# Substitutions in a minibinder against a metal-dependent hydrolase

The starting design was a 73-residue minibinder with two helices, set against a largely helical site on a metal-dependent hydrolase from Pseudomonadota. All structures and binding changes were predicted by computation, and none was measured in the lab.

Target sequence: MPSIITHAAVPLMLGAAAGRRCISGRLLFAGAVAAMLPDLDVAALKLGIRYQDAFGHRGATHSIAFALGLALVAALAHRPLSTTAWRSAIFVGLSTLSHPLLDACTNGGMGVVLLWPLSEHRWFFPFRPIAVSPLGISRFMGNRGVTVMASELYWVWIPTAFLSLTLFLGRGIEKLNARAPS

Starting design: SALYIFSLRMHIFMYRTMIPLFKQYLRAHAKDGGPSEDDRKLARFLRRLLRFFQRMLRKTEKELPKEEAKAAQ

Computed backbone of the complex, before any changes:
Amino acid sequence: MPSIITHAAVPLMLGAAAGRRCISGRLLFAGAVAAMLPDLDVAALKLGIRYQDAFGHRGATHSIAFALGLALVAALAHRPLSTTAWRSAIFVGLSTLSHPLLDACTNGGMGVVLLWPLSEHRWFFPFRPIAVSPLGISRFMGNRGVTVMASELYWVWIPTAFLSLTLFLGRGIEKLNARAPS
Amino acid sequence: SALYIFSLRMHIFMYRTMIPLFKQYLRAHAKDGGPSEDDRKLARFLRRLLRFFQRMLRKTEKELPKEEAKAAQ
């Protein structure tokens, strides 16, 4: 899987580029947390739950159903997030969903249980350029970790930064044109 | 490799997309007539980024056909 920090970077960069009028600071933080939450299933491995089980790693928390559930929670919590219910649901839902979609682009593991609870089938996309992150911190700090970090920078951080700059510049052009005399 | 060639094409697409947007932003900023000091600092930074992306596009456009020729052999 991509590192947990890389998952958080996606909604942080895109949400910040969308602007505070669209994505409040509290909602931005909620989206970053939501993107990291599916990886809490690593705790299931420490509790003896097998990887391939529905609640194992890349299991139920990597599903569309999980993302919809977090979107609903975010919609209900829209007032503390200083936003509307639909913005809260969409941003948190898409932030959560970005996690399994990126995991499905990795070159290892067993795939993600995208359609839980309707199916326990584990999915990959055919395009899998992202190197699989080791689960242990000592292995992550070795040569494999360097390969994973370079892979994540090249395939996730750089494309996300370009999309974010596109959004930022597009908003800026629209804003500046709206200020021009007619 | 096929993956490297795809990555070069992806970067060319990104640079070609970004450069017109930078130019449009800087033109709109020039028409505004009196932006804040923060807006002027941002415009100077974006001009430097535009020049950097133009250089990177030229370098990548030279590299891609070399790699395609190597793959064809």

The binder's first helix supplied most of the interface, running from target F127, Y154 and W155, past F162 and L169, to I173 and L176. In the binder's loop, D32 formed a salt bridge with target R179, and in its second helix, L42 rested on target F168. Throughout, residues numbered above 100 belong to the target and the rest to the binder. The starting design served as the first lead.

## Design 1: M14->V

The M14->V variant's predicted engagement with the target faded. In the starting design, M14 reached from the middle of the first helix to target F162. Valine is shorter and less favorable in a helix, either of which may have mattered, but the variant could not be placed reliably.

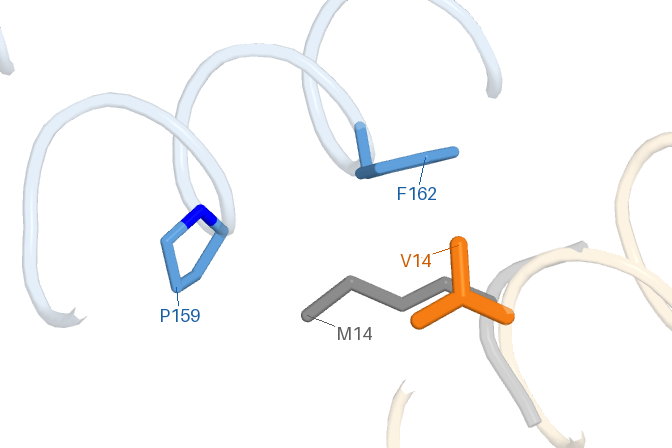
M14->V laid onto the earlier design's pose near target P159 and F162, with the old side chain gray, the new one orange and target residues blue. Dashes in these pictures mark polar contacts in a single prediction; a bond that most other predictions lack is treated as absent in the text.

## Design 2: M14->T

M14->T was predicted to underperform the current lead, still the starting design. Again, no dependable pose emerged. Threonine and valine are both short and branched near the backbone, suggesting that methionine's flexible reach better suited target F162.

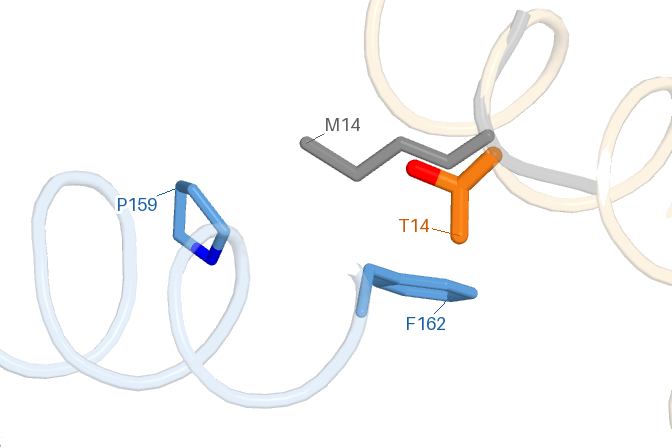
M14->T overlaid on the earlier design's pose, beside target P159 and F162.

## Design 3: F22->I

Carrying F22->I, the binder was predicted to bind far better and became the current lead. F22, in the first helix, had lain against target L169, whereas I22 only grazed it. Neighboring L21 gained contact with target I173. Removing the bulky ring may have let the helix settle more favorably, though the contacts alone did not explain so large a gain.

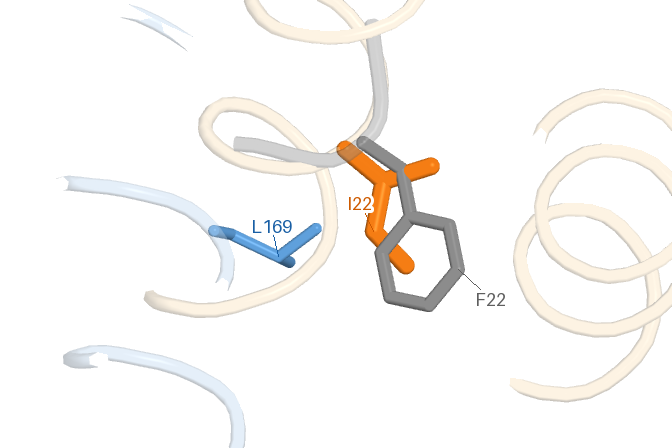
F22->I beside target L169.

## Design 4: F13->V + Q24->N

Against the target, F13->V + Q24->N performed far worse than the current lead in the prediction. On the lead's first helix, F13 met target F162 and Q24 met target I173. Both substitutions shortened a contacting side chain, but the variant had no reliable pose, and neither could be blamed alone.

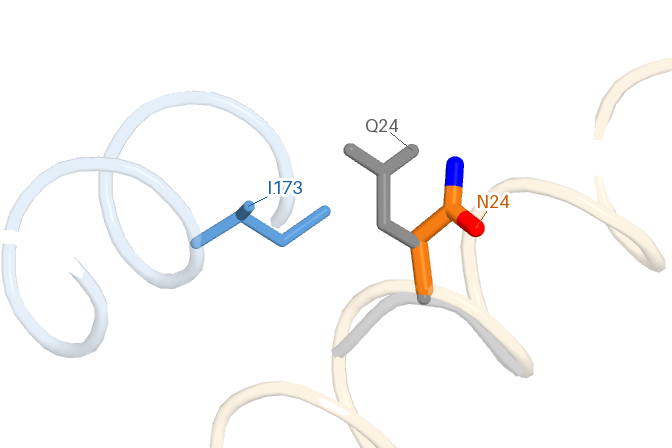
Q24->N beside target I173.

## Design 5: M10->W + L49->F

With M10->W + L49->F, modelled engagement fell sharply. M10 had fitted against target W155 and P159, while W10 merely brushed P159. On the second helix, L49's slight contact with target L165 gave way to no consistent contact. The larger, stiffer rings may have fitted poorly at one or both sites.

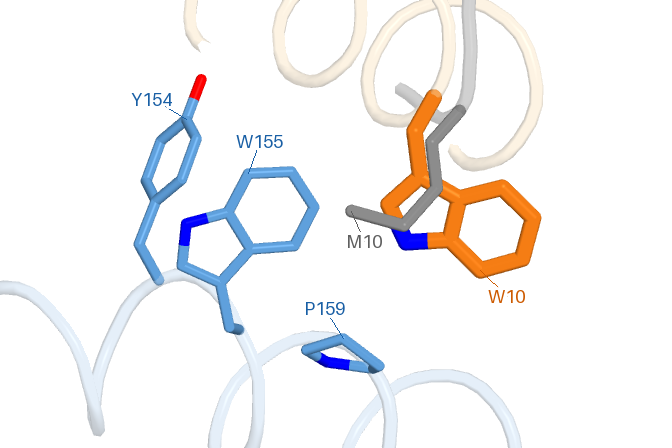
M10->W with target Y154, W155 and P159.

## Design 6: L3->M + L21->V

The pair L3->M + L21->V was computed to underperform the current lead. Near the start of the first helix, M3 kept leucine's contacts with target F127, P129 and W155. V21 held target L169 but lost T166 and I173, while H11 gained a hydrogen bond to target Y154. Reduced reach at position 21 seemed the likelier cause, although it was not isolated.

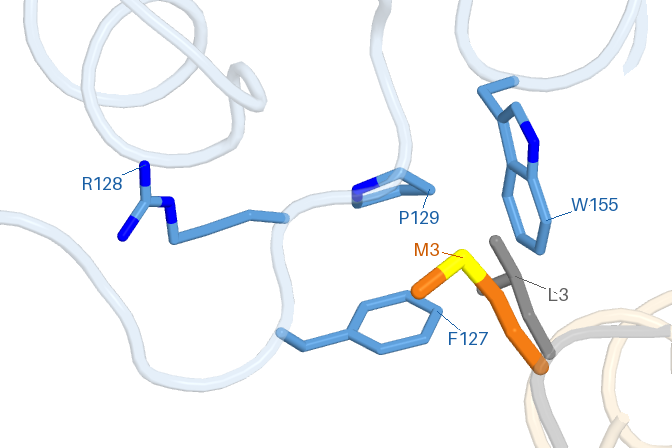
L3->M with target F127, R128, P129 and W155.

## Design 7: L3->Y + S7->V

Carrying L3->Y + S7->V, the binder was expected to bind worse than the current lead. Y3 retained target W155 but lost F127 and P129. One helical turn along, S7 had also touched W155, whereas V7 found no steady partner. Thinner packing at this end of the helix plausibly explained the decline.

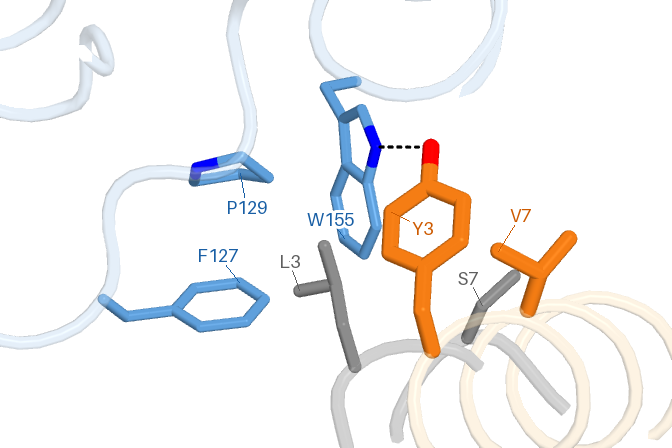
L3->Y + S7->V with target F127, P129 and W155.

## Design 8: Y25->E + A28->V

Against the target, Y25->E + A28->V was predicted to perform far worse than the current lead. Late in the first helix, Y25 had covered target L169, G172, I173 and L176, with A28 also against L176. The variant's placement was uncertain. Glutamate would put a charge on this nonpolar patch, and valine might crowd the space that alanine occupied.

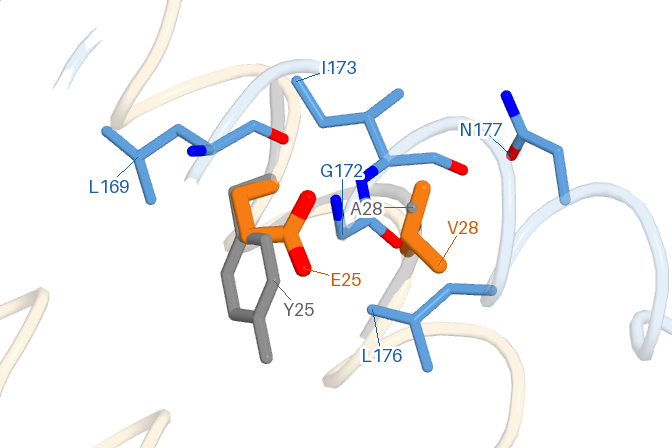
Y25->E + A28->V laid onto the earlier design's pose, with target L169, G172, I173, L176 and N177.

## Design 9: H11->Y + D32->A

Predicted engagement intensified with H11->Y + D32->A, and this variant became the current lead, retaining I22. Like histidine, Y11 leaned on target Y154, but it also hydrogen-bonded to that residue's backbone and reached I158. In the loop, A32 gave up the salt bridge to target R179 and only skimmed L176, R179, A180 and P181. Tyrosine's larger ring and hydroxyl offered a plausible explanation, though alanine may also have contributed.

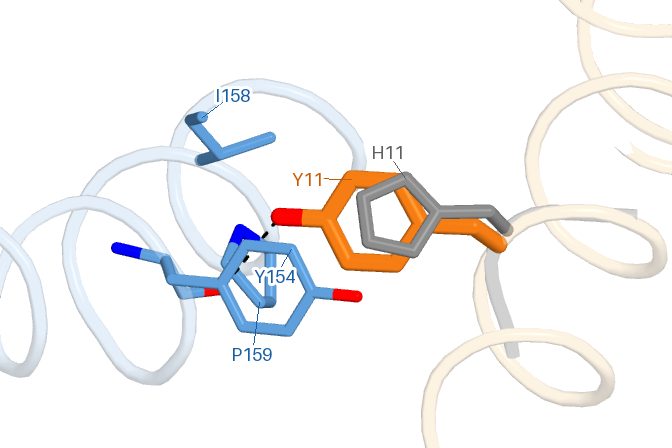
H11->Y with target Y154, I158 and P159.

## Design 10: L3->V + Y25->K

The pair L3->V + Y25->K underperformed the current lead by a wide predicted margin. In the lead, L3 met target F127, P129 and W155, and Y25 covered the patch from L169 to L176. The variant yielded no trustworthy pose. As in design 8, a charge at position 25 was suspect, but again a second substitution accompanied it.

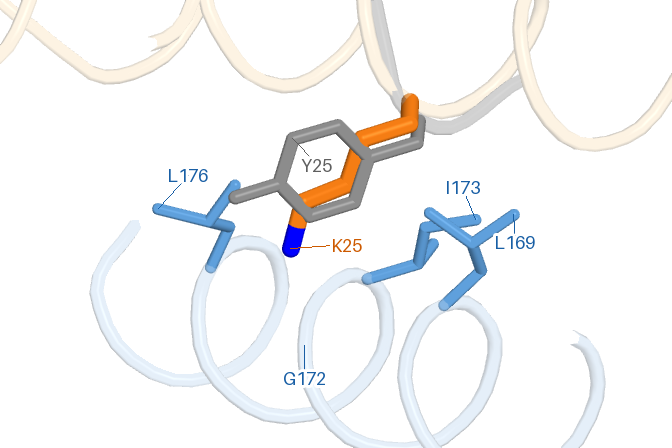
Y25->K with target L169, G172, I173 and L176.

## Design 11: L3->H + M18->N

Carrying L3->H + M18->N, the binder was predicted to bind better, and both substitutions joined the current lead. H3 kept target F127 and P129 while exchanging W155 for R128. Midway along the first helix, M18 had contacted target F162, L165 and T166. N18 kept L165 and hydrogen-bonded to both the side chain and backbone of T166.

Elsewhere, M10 gained packing against target P159, Y11 against F162 and I22 against L169. Asparagine's amide appeared to suit a polar spot on a mostly hydrophobic helix, but its effect was not separated from histidine's.

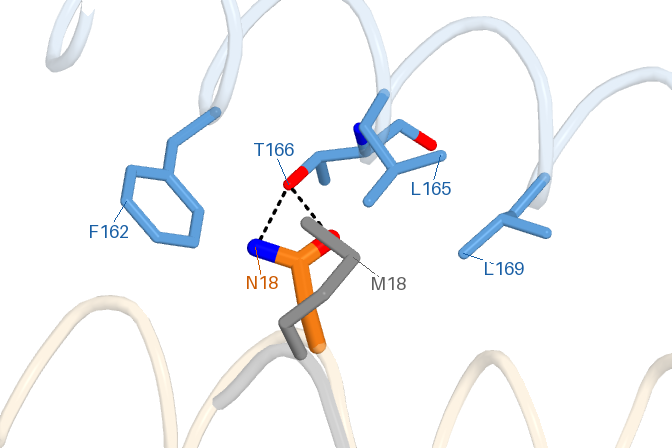
M18->N with target F162, L165, T166 and L169.

## Design 12: P35->D

Against the target, P35->D was modelled as performing on par with the current lead and was not kept. Both proline and aspartate made only glancing contact from the loop to target R179. An opposite charge nearby was not enough to form a salt bridge.

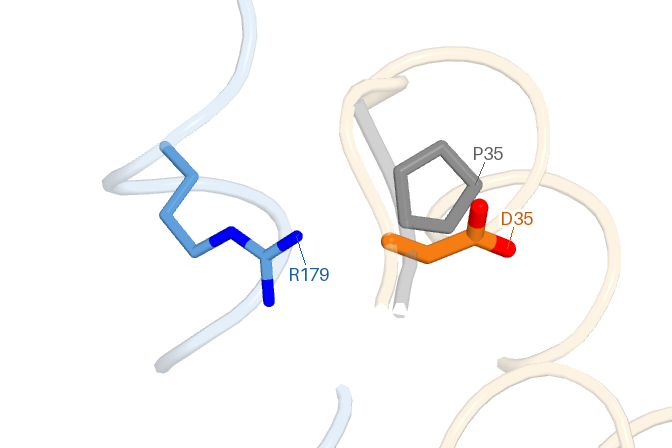
P35->D beside target R179.

## Design 13: H3->Y + H29->M

Expected engagement remained steady with H3->Y + H29->M, so the lead stood. Y3 kept histidine's packing and added hydrogen bonds to the backbone of target P126 and R128. At the helix's other end, M29 sat more fully on target L176, and Y25 gained F168. However, L42 lost target F168 and L46 lost L169, so losses on the second helix may have offset the gains.

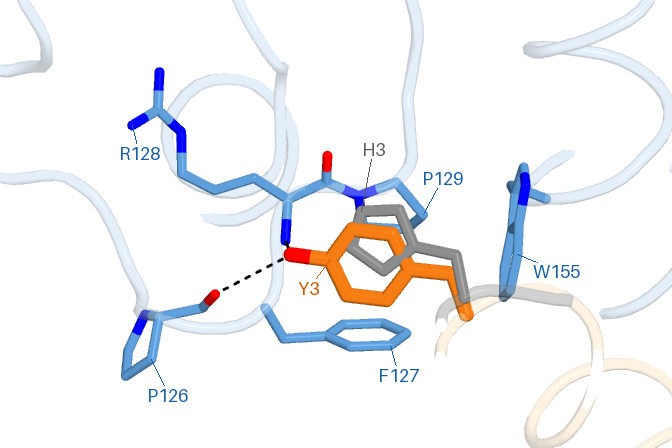
H3->Y with target P126, F127, R128, P129 and W155.

## Design 14: F53->N

F53->N roughly matched the current lead in predicted binding and was not carried forward. On the second helix, F53 had rested on target F162 and L165, while N53 scarcely reached F162. L49 picked up L165, and N18's backbone hydrogen bond moved from target T166 to F162. These adjustments may have compensated for the missing ring.

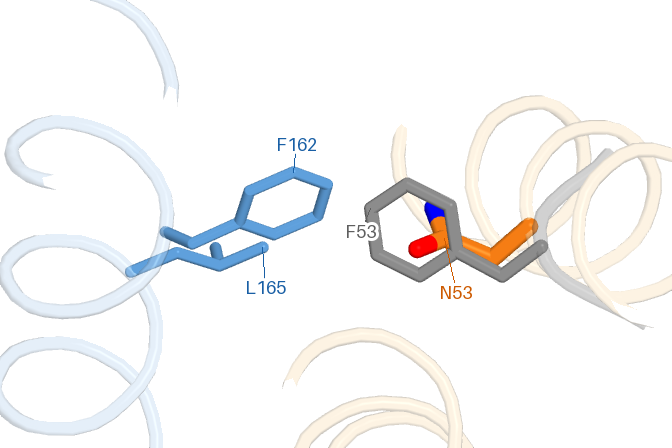
F53->N with target F162 and L165.

## Design 15: F6->M + F53->L

Carrying F6->M + F53->L, the binder was predicted to bind like the current lead, which stayed in place. M6 kept target F127 but lost W155, and L53 kept target F162 but lost L165. L49 again took up L165, while Y11 lost F162. The nonpolar replacements apparently preserved enough packing.

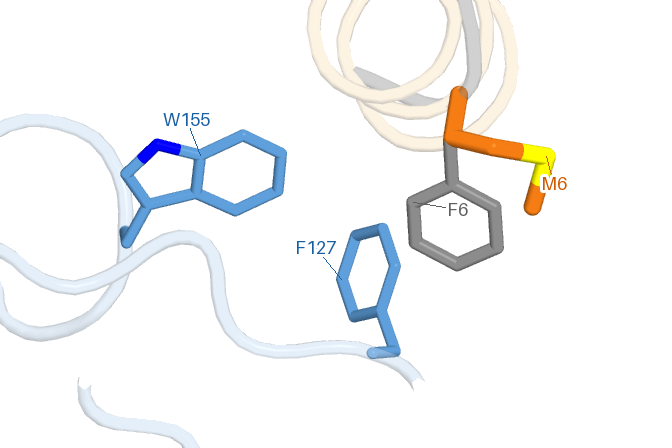
F6->M with target F127 and W155.

## Final design: L3->H + H11->Y + M18->N + F22->I + D32->A

Design 11 was the best overall, with a confidently modelled interface and far better predicted binding than the start.

Final sequence: SAHYIFSLRMYIFMYRTNIPLIKQYLRAHAKAGGPSEDDRKLARFLRRLLRFFQRMLRKTEKELPKEEAKAAQ

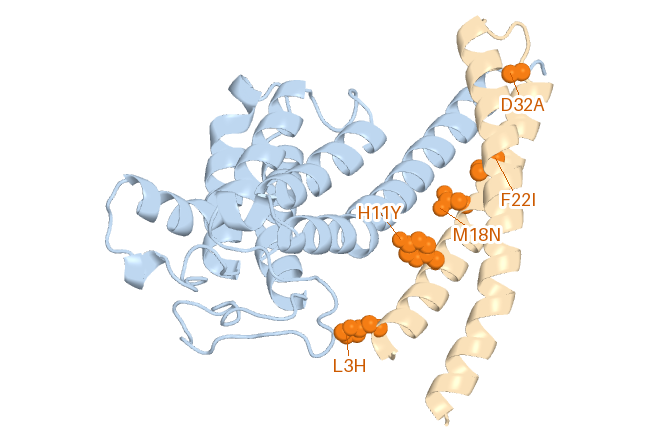
The whole final complex, with the target pale blue, the binder pale orange and side chains that differ from the start as orange spheres.

## What the predictions favored

The predictions favored a mostly nonpolar first helix laid along the target from Y154 to L176. It carried flexible methionines at 10 and 14 against target W155, P159 and F162, leucine at 21 and isoleucine rather than phenylalanine at 22 against L169, and a broad aromatic ring at 25. Polar groups appeared useful where they had partners, as with Y11 at target Y154 and N18 at target T166, though each arrived with another substitution.

Histidine or tyrosine at 3 could cover the target loop from F127 to P129. Positions 6, 29, 35 and 53 tolerated the substitutions tried, and the salt bridge from 32 was dispensable, with D39 pairing with target R179 in the final design.

The clearest thing to avoid was a short, branched side chain at 14. Paired substitutions also argued, less directly, against charge at 25, added bulk at 10 or 49, valine at 7, and shorter side chains at 13, 21 or 24.